Nanobody mutations at a helical surface of FlgC

The target is the bacterial flagellar basal-body rod protein FlgC: MPRLSAFDISAMGLSAQRQRLDVVAENIANVNTTRTPDGGPYRRKQVVFETVLAGQGLPGAEPQGVLVSEVTTDPAPPKTVYEPGHPDADERGFVTLPNVNIVDEMVDLISATRSYEANVTALNATKGMLMKALEIGRR

The starting binder is a nanobody of 117 residues: QLQLVESGGGLVQAGGSLRLSCTASGSSDMMGWFRQGPGKEREFVAVIRRLLLFAYYVDSVKGRFTISRDNAKNTLYLQMNSLKSEDTAVYYCAAFEQDDGILYEYWGKGTRVTVSS

Residues are numbered sequentially along each chain, not by an antibody scheme. All structures here are predictions, and each verdict on binding is computed from them rather than measured.

The site lies mainly on two helices of FlgC. One presents Leu21, Ala25, Ile28 and Ala29. The other runs from a hydrophobic stretch (Ile102, Val103, Met106, Val107, Leu109 and Ile110) into a more polar one (Thr113, Arg114, Tyr116 and Glu117). Each mutant is made from, and compared with, the best binder so far, which we call the template.

The first mutant carries R49T and L103W, and its complex with FlgC is predicted to form more readily. Binder Arg49 lies against target Thr113 and forms a salt bridge with Glu117; threonine keeps only the Thr113 contact. Binder Leu103 touches just Val107 of the target, whereas tryptophan also covers Val103, Met106 and Ile110. The wider hydrophobic cover may outweigh the lost bridge, but either mutation could be responsible. This mutant becomes the template.

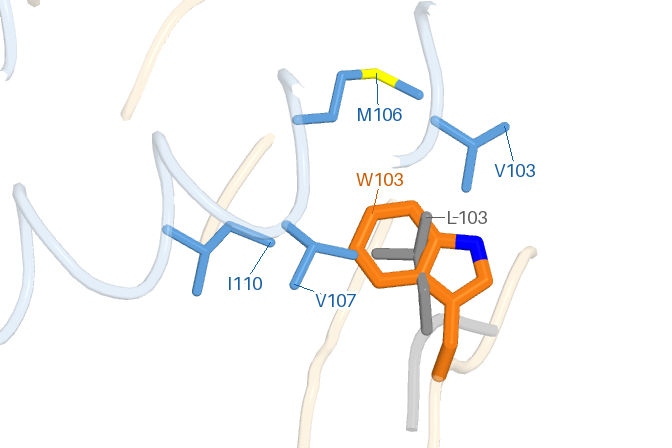
L103W beside target Val103, Met106, Val107 and Ile110, with the old side chain in gray, the new one in orange and target residues in blue. The close-ups each come from a single predicted structure, whose polar contacts are dashed; some don't hold up in repeat predictions, and the text doesn't count them.

Next come T49F, R50N, L51W and L52W, and predicted binding trails far behind that of the template. Binder Thr49, Leu51 and Leu52 normally meet target Thr113, Glu117 and Tyr116 respectively, while Arg50 has no steady partner. The mutant cannot be placed reliably on FlgC, so its contacts are unknown. Several bulky rings in one loop may crowd the polar end of the site. The template stays.

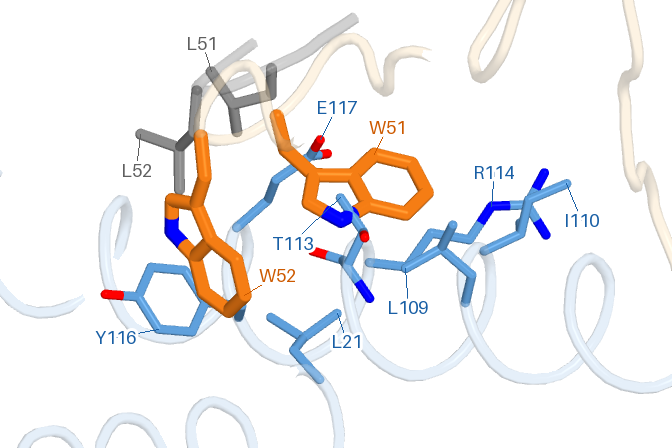
L51W and L52W laid onto the template's pose, near target Thr113, Arg114, Tyr116 and Glu117.

With D29K, V47L, T49S and Y56F, the computed affinity is far lower than the template's. In the template, Asp29 pairs with target Arg114, Val47 grazes Leu109, Thr49 meets Thr113, and Tyr56 covers Ala25, Ile28 and Leu109. No dependable arrangement emerges for the mutant, which is discarded. The charge reversal is the natural suspect, since lysine would face a positive arginine, but the other mutations may contribute.

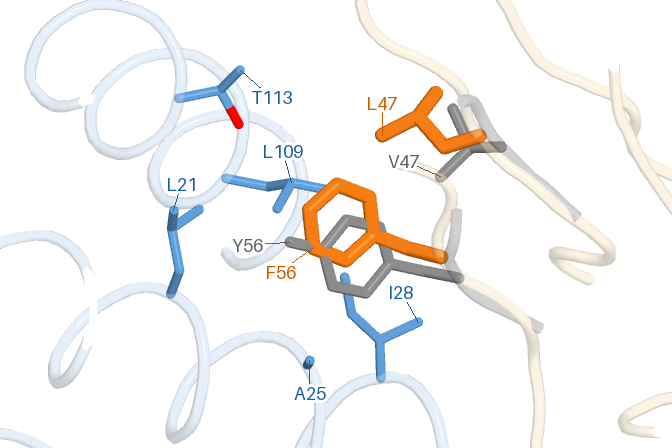
Y56F and V47L with target Leu21, Ala25, Ile28, Leu109 and Thr113.

If the binder undergoes M30A alone, the complex is expected to form much more readily. Binder Met30 spreads over target Met106, Leu109 and Ile110, while alanine reaches only Ile110. Other binder residues gain, however: Val47 now meets target Met106, Thr49 meets Leu109, and Phe54 meets Thr113. The methionine probably acts as a wedge that holds its neighbors off the helix, so a side chain can touch a good deal of the target and still be in the way. The template now includes Ala30.

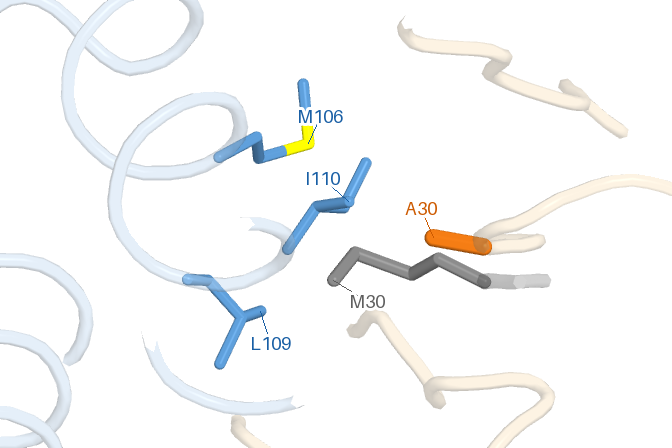
M30A facing target Met106, Leu109 and Ile110.

For the mutant with F54L, E97Y, Q98L and W103L, modelled binding resembles that of the template. Binder Leu54 keeps target Leu21 but lets go of Thr113 and Tyr116, and binder Leu103 gives up Met106 and Ile110. Leu98 adds contact with target Val107 and Ile110, while position 97 has no steady partner before or after. Gains and losses may cancel, or all may be small. None of these mutations is carried forward here.

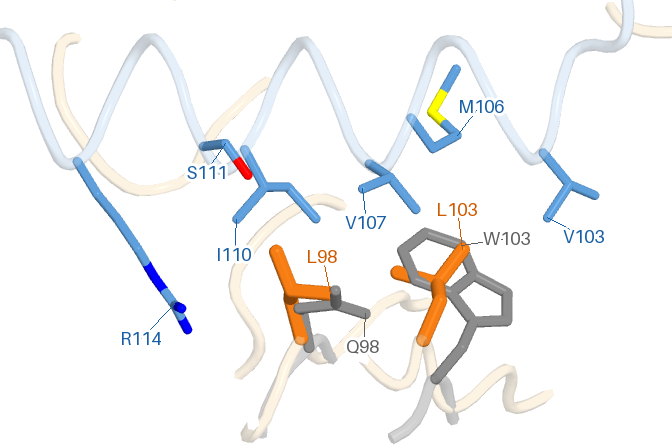
W103L and Q98L along target Val103, Met106, Val107, Ile110 and Arg114.

After the single mutation D29F, predicted affinity is far lower. Binder Asp29 rests against target Ile110 and makes the salt bridge to Arg114. With phenylalanine there, the nanobody finds no convincing position on FlgC. The likely cost is the missing negative charge, perhaps compounded by a rigid ring that is hard to accommodate. The template keeps its aspartate.

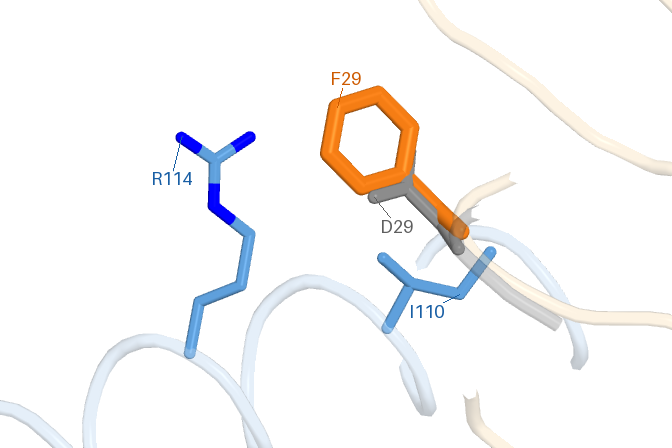
D29F with target Ile110 and Arg114.

When L51I, Y56V, Q98L and D99E are made together, the complex is predicted to form more readily. Binder Leu51 touches only target Arg114 in this template, whereas isoleucine spans Thr113, Arg114 and Glu117. Val56 reaches the same hydrophobic target residues as tyrosine did (Ala25, Ile28 and Leu109) with less bulk. Leu98 adds target Val107 and Ile110 and keeps the hydrogen bond to Arg114, which runs through the backbone. Position 99 makes no steady contact either way. Closer nonpolar packing is a plausible explanation, though no single mutation can take the credit. All four pass into the template.

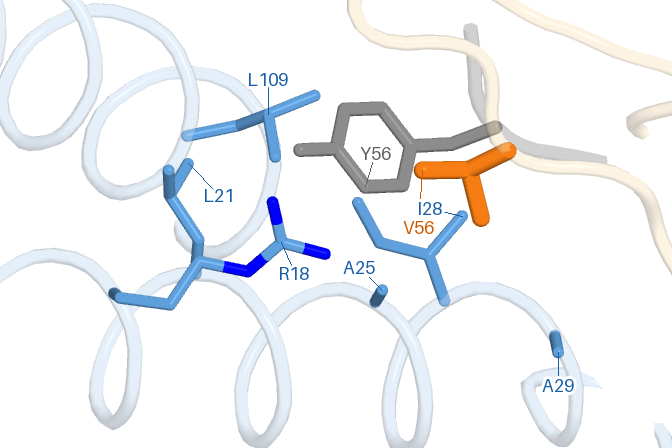
Y56V among target Leu21, Ala25, Ile28, Ala29 and Leu109.

Now W103L is made on its own, and computed binding is much like the template's. The leucine holds target Val103 and Val107 but loses Met106 and Ile110. Meanwhile binder Phe44 picks up Met106, and Leu98 settles against Arg114. The large ring therefore looks dispensable in this setting, possibly because Leu98 already covers Ile110. With nothing gained, Trp103 stays.

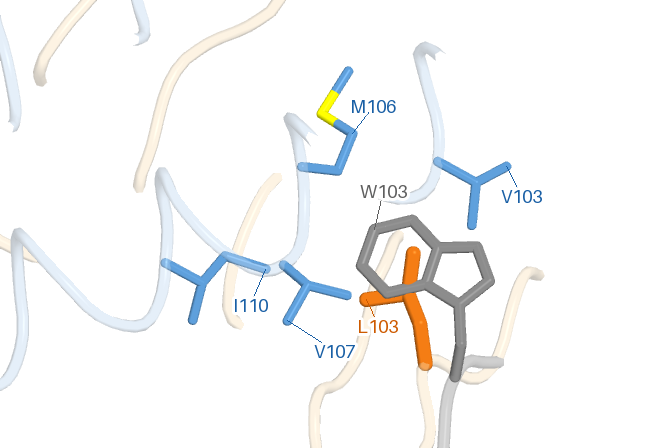
W103L over target Val103, Met106, Val107 and Ile110.

The pair V47Y and V56L gives a lower predicted affinity. Binder Val47 only brushes target Met106 and Leu109; tyrosine presses on both and forms a hydrogen bond to the Met106 backbone. Binder Leu56 keeps the same partners as valine. These contacts do not explain the loss, although extra bulk near the middle of the interface may strain the fit. Neither mutation is kept.

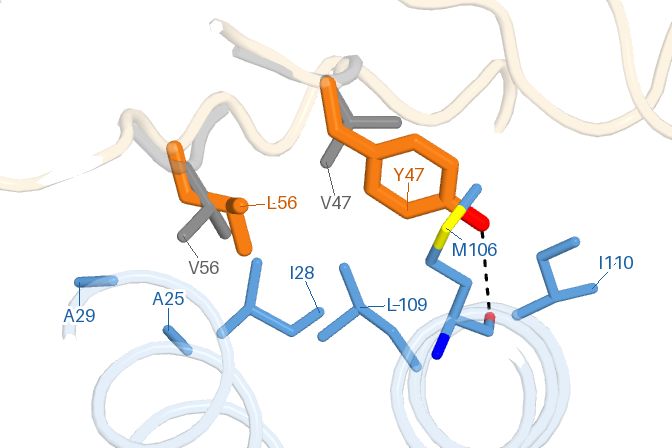
V47Y and V56L against target Ala25, Ile28, Met106 and Leu109.

If the binder takes D29N, L52I, V56Y and F96N, the complex is expected to form far less readily. In the template, Asp29 pairs with target Arg114, Leu52 lies on Thr113 and Tyr116, Val56 sits between the helices, and Phe96 leans on Met106. The mutant's placement is too uncertain to read. Removing the charge at 29 and putting a polar amide against methionine at 96 could each hurt, but their effects cannot be separated from the rest. The template is unchanged.

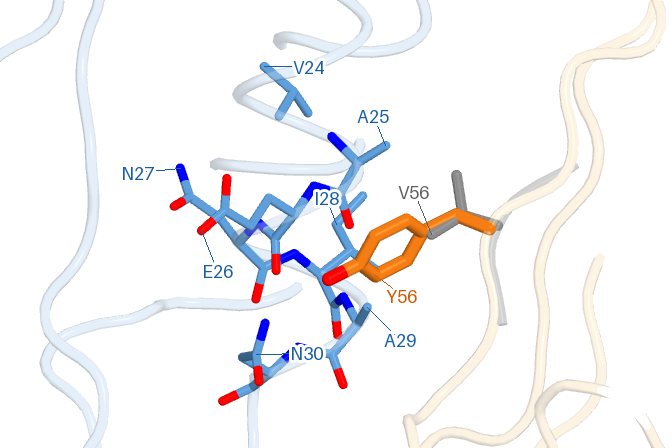
V56Y laid onto the template's pose, beside the target stretch from Val24 to Asn30.

With F54N, predicted binding falls short of the template's. Binder Phe54 covers target Leu21, Ala25 and Leu109, a hydrophobic patch shared by both helices. Asparagine makes only glancing contact with Arg18, Leu21 and Thr113, and binder Thr49, Ile51 and Val56 also lose some of their hold. A small polar group apparently cannot fill this patch, and Phe54 remains.

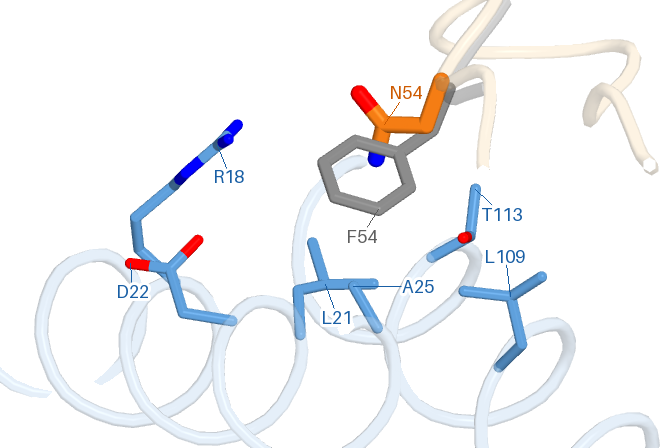
F54N near target Arg18, Leu21, Ala25, Leu109 and Thr113.

The I51N mutant has a lower modelled affinity than the template. Binder Ile51 lies across target Thr113, Arg114 and Glu117. Asparagine gains a hydrogen bond to Glu117 but leaves the other two. Polar side chains have carbon stems, and covering these seems to be worth more here than a hydrogen bond that must compete with water. Ile51 is retained.

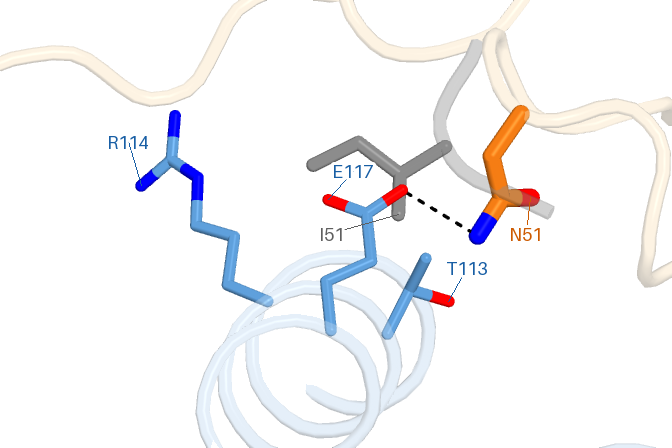
I51N beside target Thr113, Arg114 and Glu117.

Given V56I and L98W, the complex is predicted to form about as readily as before. Binder Ile56 keeps valine's partners and adds target Ala29. Trp98 does what leucine does, covering target Val107 and Ile110 and keeping the backbone hydrogen bond to Arg114. Both positions appear to accept a larger hydrophobic residue without profiting from it, so the template stands.

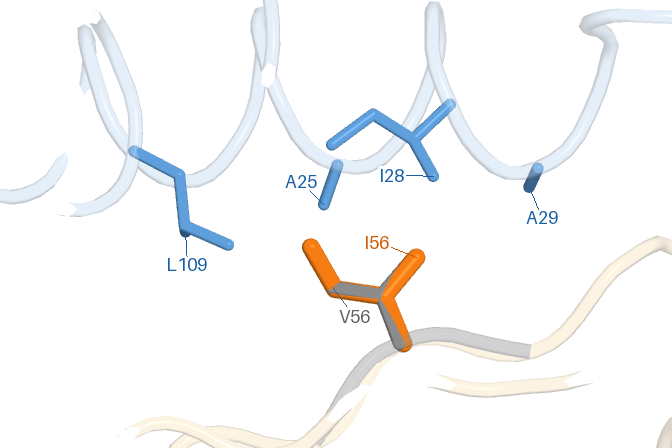
V56I with target Ala25, Ile28, Ala29 and Leu109.

Computed binding by the I51V mutant resembles that of the template. Valine, one carbon shorter, loses target Arg114 but stays on Thr113 and Glu117. Set beside I51N, this suggests that a branched nonpolar side chain matters more than reaching Arg114 from this position. The template keeps isoleucine.

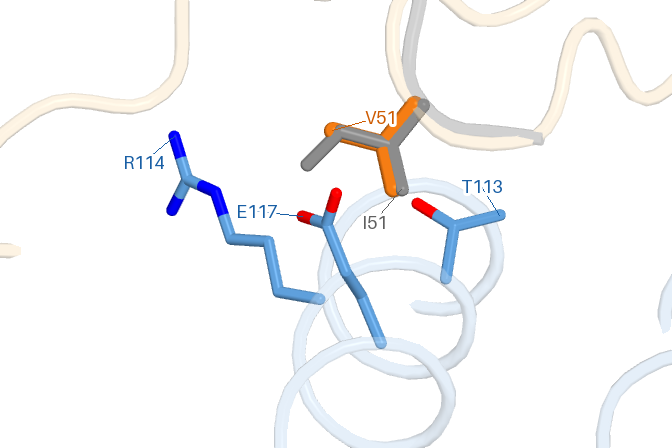
I51V beside target Thr113, Arg114 and Glu117.

For D29Y, the expected affinity is lower than the template's. The tyrosine lies along target Ile110, Thr113, Arg114 and Glu117 and forms a hydrogen bond to Glu117. Yet the salt bridge is gone, and binder Ile51 loses Thr113 and Arg114. The hydroxyl may be why the setback is milder than with phenylalanine, although the templates differ. Broader contact does not seem to replace the charge pair, and Asp29 stays.

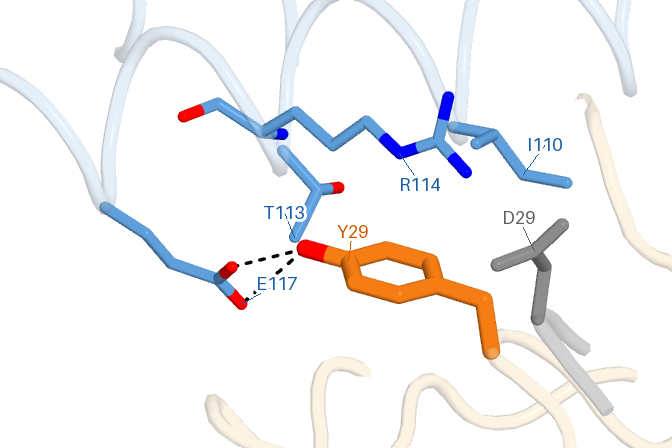
D29Y along target Ile110, Thr113, Arg114 and Glu117.

If the binder undergoes W103I, the modelled complex forms about as readily. Isoleucine keeps target Met106 and Val107 and gives up Val103 and Ile110, while binder Glu105 comes into contact with that valine. As with leucine, a medium hydrophobic side chain appears sufficient. The template is left as it is.

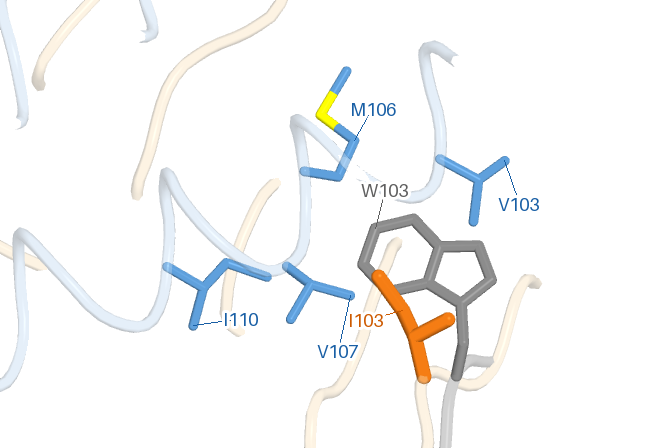
W103I over target Val103, Met106, Val107 and Ile110.

With A30L, I51L, L52T and W103M, predicted binding trails that of the template. Binder Leu30 touches target Met106, Leu109 and Ile110, just as methionine once did. Leu51 keeps only target Glu117, Thr52 adds Glu117 to its position's old partners, and Met103 loses target Val103. Renewed bulk at position 30 would agree with the M30A result, but the mutations at 51 and 52 may share the blame. This mutant is set aside.

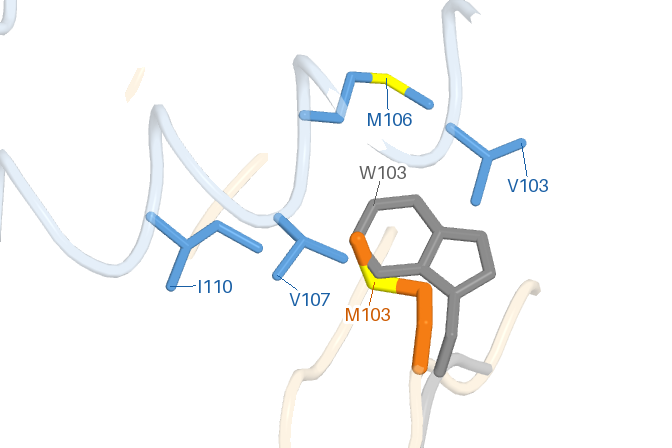
W103M over target Val103, Met106, Val107 and Ile110.

The best design overall is the template carrying M30A, R49T, L51I, Y56V, Q98L, D99E and L103W. It is predicted to bind far better than the starting nanobody, and its interface is modelled with confidence.

Its sequence is: QLQLVESGGGLVQAGGSLRLSCTASGSSDAMGWFRQGPGKEREFVAVITRILLFAVYVDSVKGRFTISRDNAKNTLYLQMNSLKSEDTAVYYCAAFELEDGIWYEYWGKGTRVTVSS

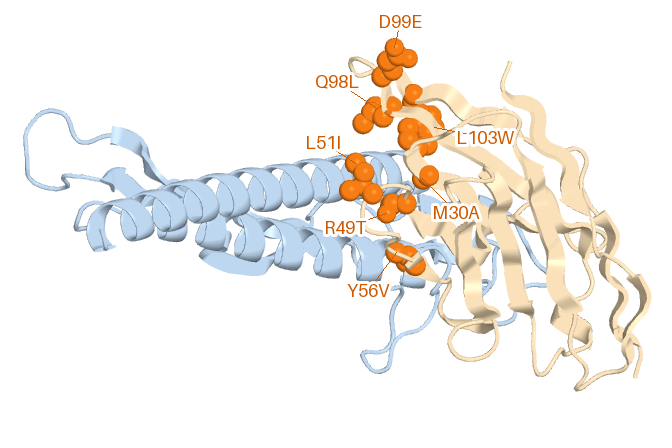
The whole final complex, with FlgC in pale blue, the nanobody in pale orange and the side chains that differ from the start as orange spheres.

What, then, does FlgC want from this binder? The predictions favor a hydrophobic face across both helices, with a charge pair at its edge. Single mutations give the clearest evidence: aspartate at binder position 29 opposite target Arg114, a small residue such as alanine at 30 against Ile110, isoleucine or valine at 51 over Thr113 and Glu117, and phenylalanine at 54 on the patch around Leu21.

Binder Phe44, Thr49, Val56, Phe96 and Leu98 complete the packing, and Asp59 makes a backbone hydrogen bond to target Ala29, though none of these is tested alone. Binder position 103 is permissive, with tryptophan, leucine and isoleucine faring alike.

The predictions disfavor giving up the acid at 29, placing a small polar amide at 51 or 54, and filling position 30 with a long side chain. Less certainly, they warn against enlarging 47 and 56 together or loading positions 49 to 52 with aromatic rings. An added contact or hydrogen bond is no guarantee of better predicted binding here, so judge each side chain also by how well it lets its neighbors sit.